Designing a nanobody against a PilZ domain-containing protein

The target, a PilZ domain-containing protein from Geobacteraceae (possibly just one domain of it): MHGKKRSDQRFTLLSKGRMDINGAHYNCLVDNISTIGALIEVTASEQKHISVGETGILNTVLLSPVKFLCKVVRINLNQVGLQFVGN

The starting nanobody (VHH): EVQLLESGGGLVQPGGSLRLSCAASGRTSSDFIMGWFRQAPGKGREFVATIIESFRRTYYGDSVKGRFTISRDNSKNTAYLQMNSLRAEDTAVYYCAADDWNSRPLTEPSGYDYWGQGTQVTVSS

The two are predicted to dock like this:
Amino acid sequence: MHGKKRSDQRFTLLSKGRMDINGAHYNCLVDNISTIGALIEVTASEQKHISVGETGILNTVLLSPVKFLCKVVRINLNQVGLQFVGN
Amino acid sequence: EVQLLESGGGLVQPGGSLRLSCAASGRTSSDFIMGWFRQAPGKGREFVATIIESFRRTYYGDSVKGRFTISRDNSKNTAYLQMNSLRAEDTAVYYCAADDWNSRPLTEPSGYDYWGQGTQVTVSS
Repeated sequence: MHGKKRSDQRFTLLSKGRMDINGAHYNCLVDNISTIGALIEVTASEQKHISVGETGILNTVLLSPVKFLCKVVRINLNQVGLQFVGN
Repeated sequence: EVQLLESGGGLVQPGGSLRLSCAASGRTSSDFIMGWFRQAPGKGREFVATIIESFRRTYYGDSVKGRFTISRDNSKNTAYLQMNSLRAEDTAVYYCAADDWNSRPLTEPSGYDYWGQGTQVTVSS
């Protein structure tokens, strides 16, 4: 999954977020975000409960509070790649 | 509730160093985000530094990067700000801030729900 080409424009953020998957809530850092996806970080203990293919909601604040329906498309160490769905 | 107590402020010469401490008490955890803001007379609160220990991440405002270092001792629930190469422009009231993961940005005062009373740092020639 690493090395997958990114054709979208990404923005580095200093943002906190919350990832909601299957009723569980994970504090996360939003490393970058684009119109089609995001890269977030979670703790190692949280990462153990997250699998590629799961769907969830990323909650964060850009200019205002936003929620993104997303699918987990890759996991590398504490980094979780998200693809936005139906936004 | 969480209470924050700053210490270590004072008067220092330009080029000098000072270390601020912020002790957190009450309902705290290792997941708390801790940081520092400062306010010079007639200005808003400026982001200085933040540490997220559980993510092993630190962030700094552009004006202090390379001169200030934030750290945390989780056994004491205490954050530290080591300030080196101090300048007159660093004169301000320094506020400790903490947060239990609201979704607001790390560099904004609104990103932090708990605040100390502030400690004065004065850099004068």

The site lies on the target's strands and neighboring loops. The binder's CDR2 covers target Leu29 and Glu41, while its CDR3 runs past target Leu14 and Val61 and surrounds target Lys16. Numbering is sequential along each chain and follows no antibody scheme.

All structures and binding outcomes here are computed predictions, not measurements. Each mutant is made from the best design so far, the incumbent, and compared with it. Mutations are always in the binder.

1. Problem: What do Arg57Ala in CDR2 and Trp101Arg in CDR3 do together? Solution: Predicted affinity falls sharply, and the mutant has no reliable pose. In the incumbent, Arg57 forms a salt bridge with target Glu41, and Trp101 lies against target Lys16, Asn27, Cys28 and Leu29. Alanine cannot pair with an acid, and arginine brings positive charge near a lysine. Either change could be responsible.

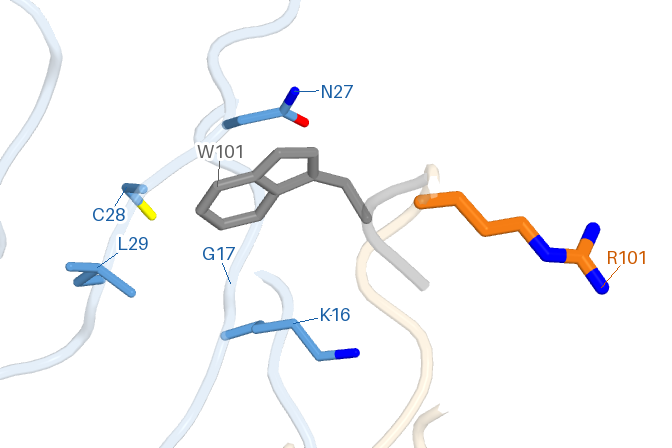
Trp101Arg laid onto the earlier pose, with the old side chain gray, the new one orange, and target residues including Lys16, Asn27 and Leu29 blue. In every panel, a dashed line is a polar contact in that particular model; a bond that most other predictions lack is treated as absent in the text.

2. Problem: How does a mutant with Tyr59Trp in CDR2 and Arg104Leu in CDR3 fare? Solution: Predicted affinity is about unchanged, so the incumbent stays. Trp59 keeps tyrosine's contact with target Leu14 and adds Leu29. Leu104 gives up arginine's backbone hydrogen bond to target Lys16 but touches Lys16, Gly17 and Thr60 as well as Val61. Elsewhere, binder Ile52 and Trp101 leave target Leu29, and gains and losses may simply cancel.

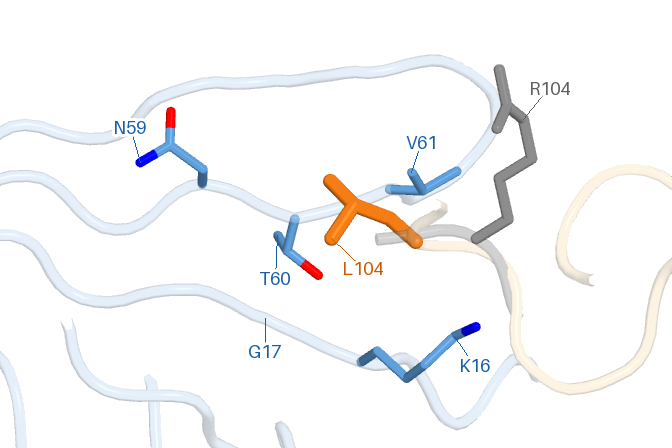
Arg104Leu beside target Lys16, Gly17, Thr60 and Val61.

3. Problem: What follows from Arg57His, Tyr59Met and Trp101His? Solution: The trio is predicted to diminish binding greatly, with no dependable placement on the target. Histidine is shorter than arginine and mostly neutral, so it is probably a poor partner for target Glu41. It also offers less surface than Trp101, while methionine removes the ring that meets target Leu14. Their separate effects are unknown.

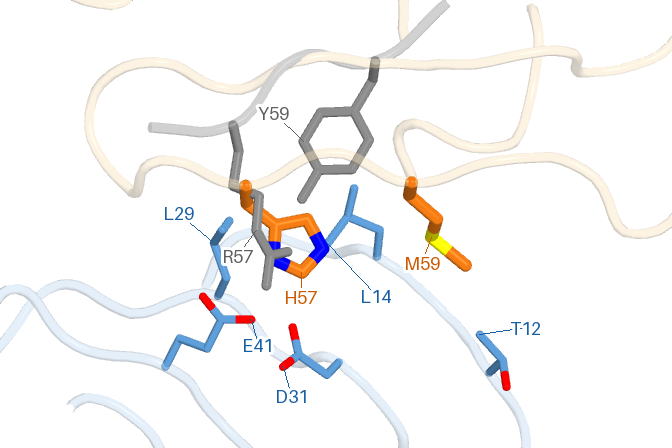
Arg57His and Tyr59Met near target Leu14, Leu29 and Glu41.

4. Problem: What happens when CDR3 takes Trp101Ala, Ser103Leu and Gly111Asp? Solution: This mutant ranks far worse for predicted binding, and its pose is uncertain. Alanine removes the broad Trp101 ring. Ser103 only grazes the target, but Gly111 hydrogen-bonds through its backbone to target Lys16 and may have no room for a side chain. Trp101 looks important, though it has only been changed alongside other residues.

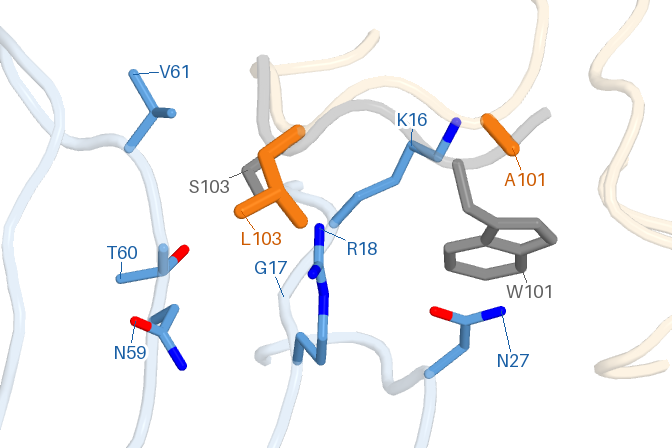
Ser103Leu and Trp101Ala with target Lys16, Asn27, Asn59 and Val61.

5. Problem: What does Asn102Phe in CDR3 do alone? Solution: Predicted affinity decreases steeply, and no convincing complex emerges. Asn102 hydrogen-bonds to target Lys16, which a phenyl ring cannot do. Yet mutant 2 also loses that bond without harm overall, so the ring's bulk or an effect on loop shape is a likelier cause.

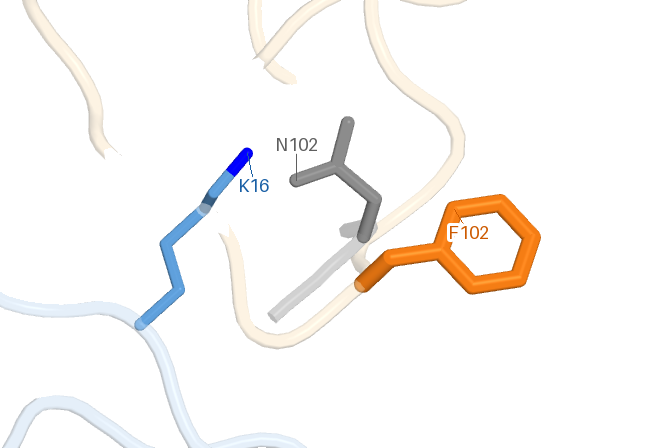
Asn102Phe next to target Lys16.

6. Problem: What is the effect of Phe55Gly in CDR2? Solution: The mutation is predicted to diminish binding severely, leaving the pose unresolved. Phe55 rests on target Cys28, Leu29, Glu41, Val42 and Thr43. Glycine leaves that patch uncovered and makes the loop more flexible, which suggests that the ring is an anchor.

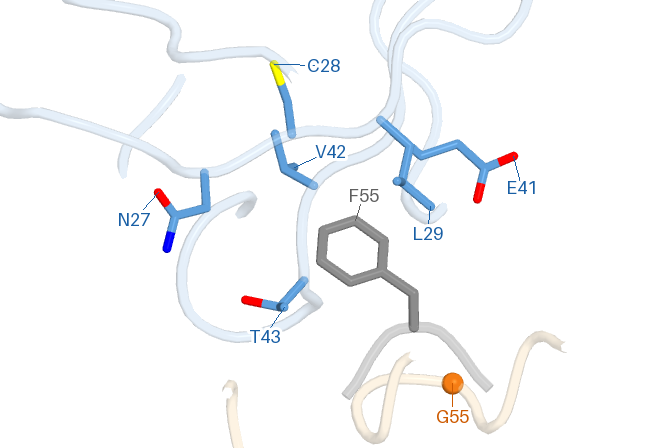
Phe55Gly laid onto the earlier pose, by target Cys28, Leu29, Glu41, Val42 and Thr43.

7. Problem: How do Ile52Tyr in CDR2 and Pro105Tyr in CDR3 perform as a pair? Solution: Predicted affinity falls a long way, and the binder cannot be placed with confidence. Ile52 touches target Leu29, and Pro105 touches target Val61. Tyrosine is much larger than either and may crowd the interface, though the pair does not reveal where.

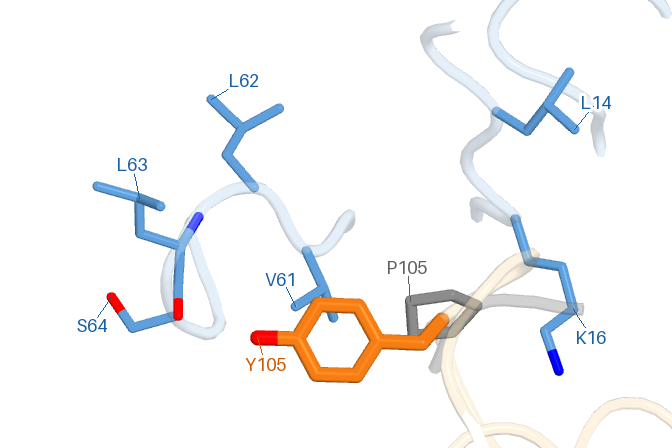
Pro105Tyr near target Leu14, Lys16 and Val61.

8. Problem: What comes of Ser54Lys in CDR2? Solution: Predicted affinity rises, and this mutant becomes the incumbent. Serine only brushes target Thr43. Lysine lies along Thr43, hydrogen-bonds to the backbone of target Asn27 and forms a salt bridge with target Glu46 on a helix. Its length and charge appear to suit this spot. Binder Asp31 also gains a hydrogen bond to target Asn27, and Trp101 gains one to the backbone of target Gly17.

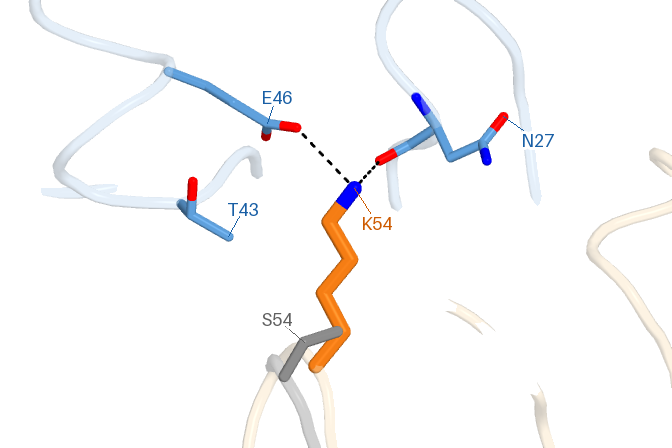
Ser54Lys with target Asn27, Thr43 and Glu46.

9. Problem: What if the neighbors Lys54Ile and Phe55Leu are introduced together? Solution: The mutant ranks far worse in predicted affinity. Ile54 still touches target Thr43 but makes neither the salt bridge nor the hydrogen bond. Leu55 keeps target Leu29 and Glu41 while losing Cys28, Val42 and Thr43. Hydrophobic character alone seems insufficient here, although the blame cannot be divided.

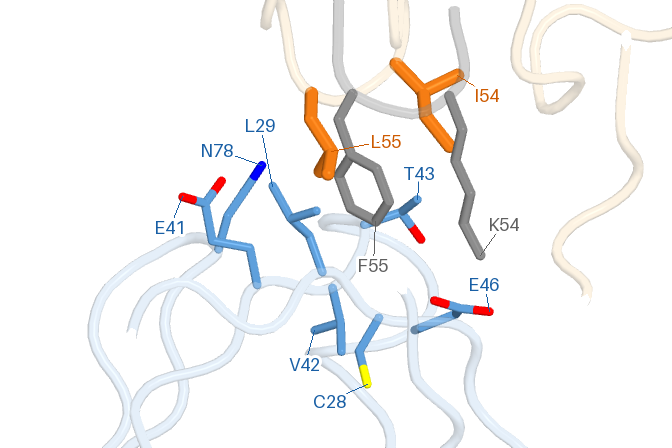
Phe55Leu and Lys54Ile near target Leu29, Glu41, Thr43 and Glu46.

10. Problem: How does the design respond to Asp99Tyr in CDR3? Solution: Predicted affinity decreases drastically, with no trustworthy pose. Asp99 forms a salt bridge with target Lys16, the residue around which much of CDR3 gathers. Tyrosine removes the countercharge and adds bulk, and either could disrupt that arrangement.

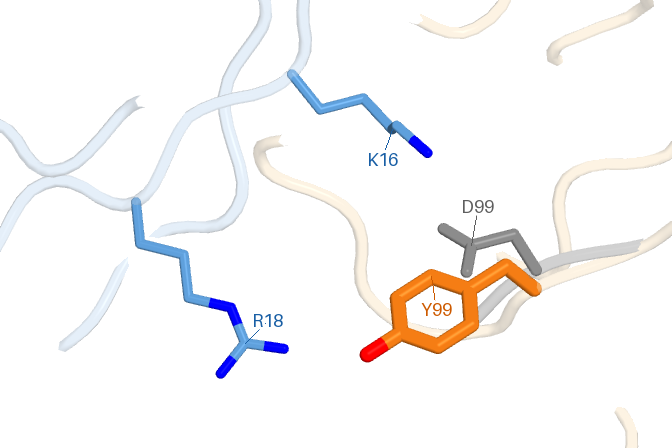
Asp99Tyr laid onto the earlier pose, beside target Lys16 and Arg18.

11. Problem: What do Arg104Tyr and Leu106Ile in CDR3 bring? Solution: They are predicted to boost binding, and both are carried forward. Arg104 meets only target Lys16 and Val61, whereas Tyr104 spreads across Lys16, Gly17, Arg18, Asn59, Thr60 and Val61 and pairs backbone to backbone with Lys16. Ile106 adds target Ser15 to leucine's packing on Leu14 and Lys16. Binder Ser103 gains a backbone hydrogen bond to target Lys16 as Asn102 loses its bond. The flat ring plausibly suits these strands, but neither mutation is tested alone.

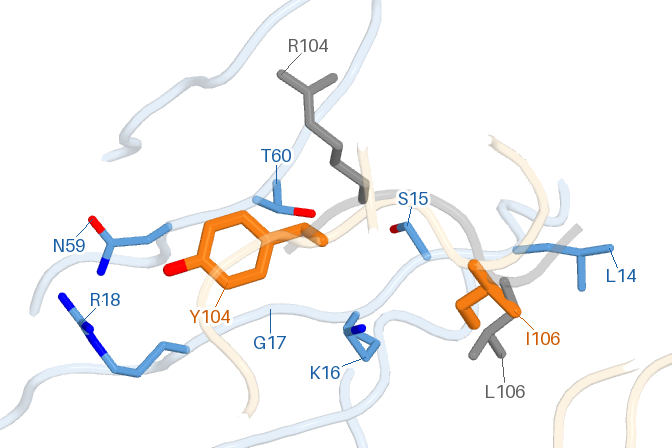
Arg104Tyr and Leu106Ile with target Leu14, Ser15, Lys16, Arg18 and Asn59.

12. Problem: What does Lys54Ser do in this background? Solution: Predicted affinity falls, so lysine stays. Serine loses the bonds to target Glu46 and Asn27 and hardly reaches Thr43. Binder Trp101 also loses its contacts with target Gly17 and Cys28. This reversal isolates position 54 and supports the inference that a long, positive side chain helps there.

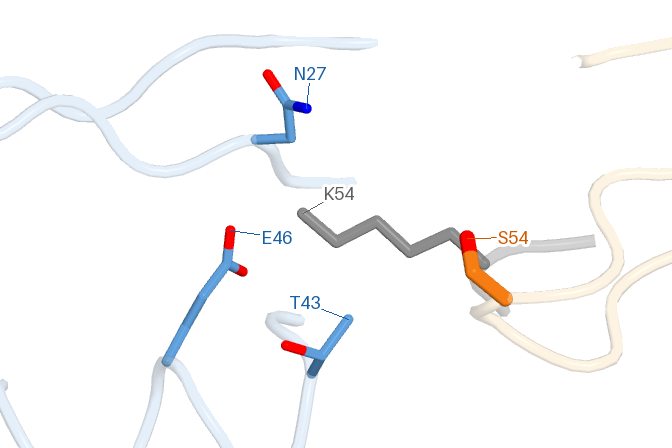
Lys54Ser by target Asn27, Thr43 and Glu46.

13. Problem: What difference does the added hydroxyl of Phe55Tyr make? Solution: The mutant ranks far worse for predicted binding. Tyr55 covers the same patch as phenylalanine and hydrogen-bonds to the backbone of target Asn27 and Cys28, while binder Lys54 loses its own bond to Asn27. The hydroxyl may compete with the lysine or be costly to bury, but the contacts do not explain so large a drop.

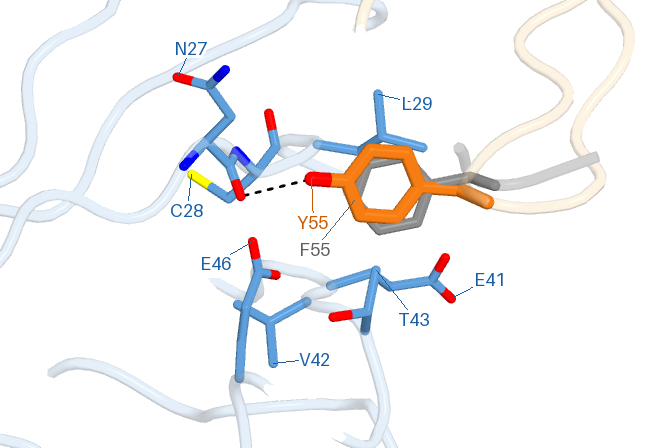
Phe55Tyr among target Asn27, Cys28, Leu29, Glu41 and Thr43.

14. Problem: Where do Tyr104Asp and Ile106Arg lead? Solution: The pair is predicted to diminish binding strongly, and the pose shifts. Asp104 keeps none of tyrosine's contacts in any stable way. Arg106 leaves target Leu14, Ser15 and Lys16 for Pro65. Arginine is tolerated at 104 in earlier designs, so charge there is not the whole story. The short reach of aspartate or the loss of hydrophobic packing at 106 may dislodge the loop.

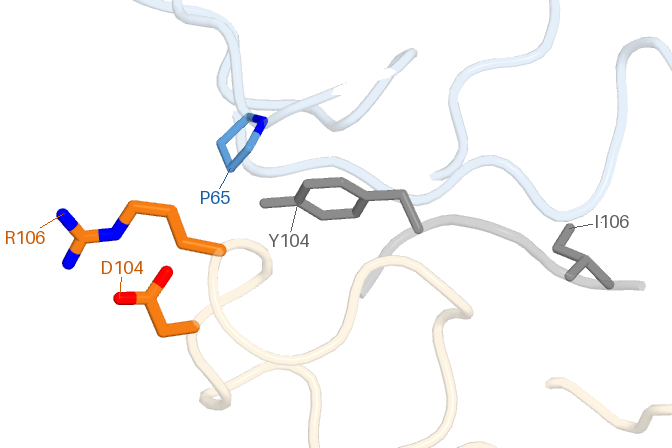
Tyr104Asp and Ile106Arg with target Pro65, the earlier binder laid onto the new pose.

15. Problem: What results from Ser103Asp, Pro105Ala and Thr107Asn in CDR3? Solution: Predicted affinity increases, and all three pass into the new incumbent. Asp103 keeps serine's backbone hydrogen bond to target Lys16. Ala105 only skims target Val61, on which proline rests. Thr107 has no lasting contact by this stage, whereas Asn107 touches target Leu14 and hydrogen-bonds to the backbone of Thr12 and Leu14. An amide suits exposed backbone, making Asn107 a plausible but unproven source of the gain.

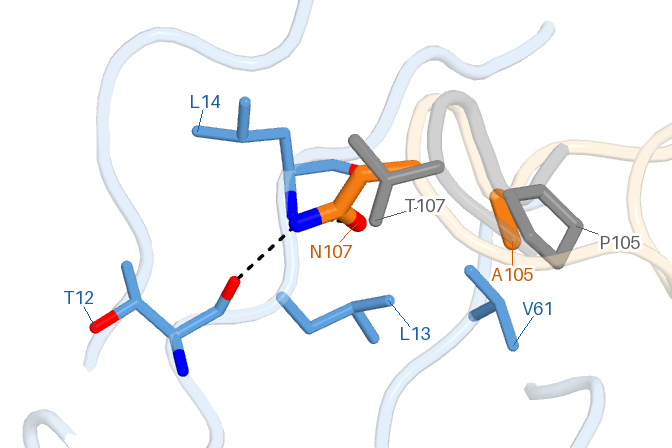
Pro105Ala and Thr107Asn near target Thr12, Leu13, Leu14 and Val61.

16. Problem: How do Asp103Gln, Ala105Met and Asn107Leu compare? Solution: Predicted affinity decreases, and the incumbent stands. Gln103 retains the backbone bond to target Lys16, and Met105 settles against target Val61. Leu107, however, loses asparagine's contacts, and binder Ile106 loses a backbone pairing with target Leu14. The lost hydrogen bonds may outweigh the added packing, though the three mutations are not separated.

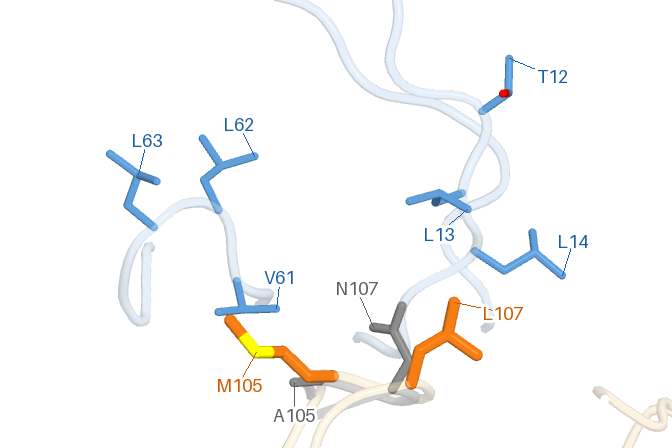
Asn107Leu and Ala105Met beside target Thr12, Leu14 and Val61.

The best design overall is mutant 15, which carries Ser54Lys, Ser103Asp, Arg104Tyr, Pro105Ala, Leu106Ile and Thr107Asn. Its predicted binding ranks far better than that of the starting nanobody, and its interface is modelled with confidence.

The final sequence: EVQLLESGGGLVQPGGSLRLSCAASGRTSSDFIMGWFRQAPGKGREFVATIIEKFRRTYYGDSVKGRFTISRDNSKNTAYLQMNSLRAEDTAVYYCAADDWNDYAINEPSGYDYWGQGTQVTVSS

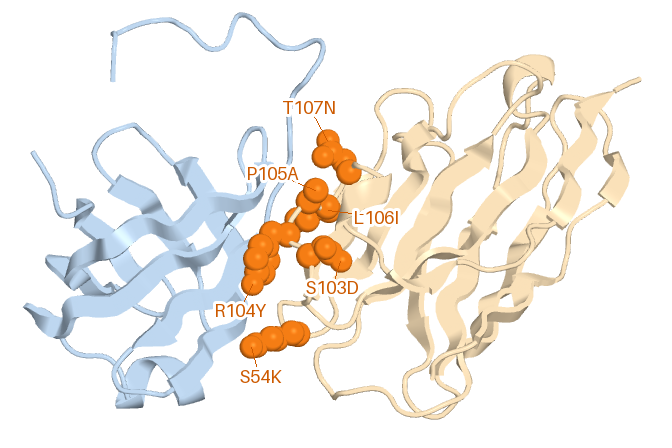
The whole final complex, with the target pale blue, the binder pale orange and the side chains that differ from the start as orange spheres.

What does this target want from a binder? Around target Lys16, the predictions favor an acid at binder position 99, with Trp101 alongside and backbone hydrogen bonds from 103 and 104. They favor a broad ring such as Tyr104 over the strands bearing target Arg18 and Val61. Along the target's Thr12 to Leu14 loop, they favor a hydrophobic side chain at 106 and an amide at 107, though these CDR3 gains come from combined mutations. In CDR2, they favor phenylalanine at 55 over target Leu29, flanked by positive charges: Lys54 for target Glu46 and, less certainly, Arg57 for target Glu41.

The predictions argue against shrinking Phe55 or adding a hydroxyl to it, shortening Lys54, and placing a bulky ring at 99 or 102. Evidence from combined mutations also cautions against replacing Trp101 or Arg57, putting tyrosines at 52 and 105, and pairing Asp104 with Arg106.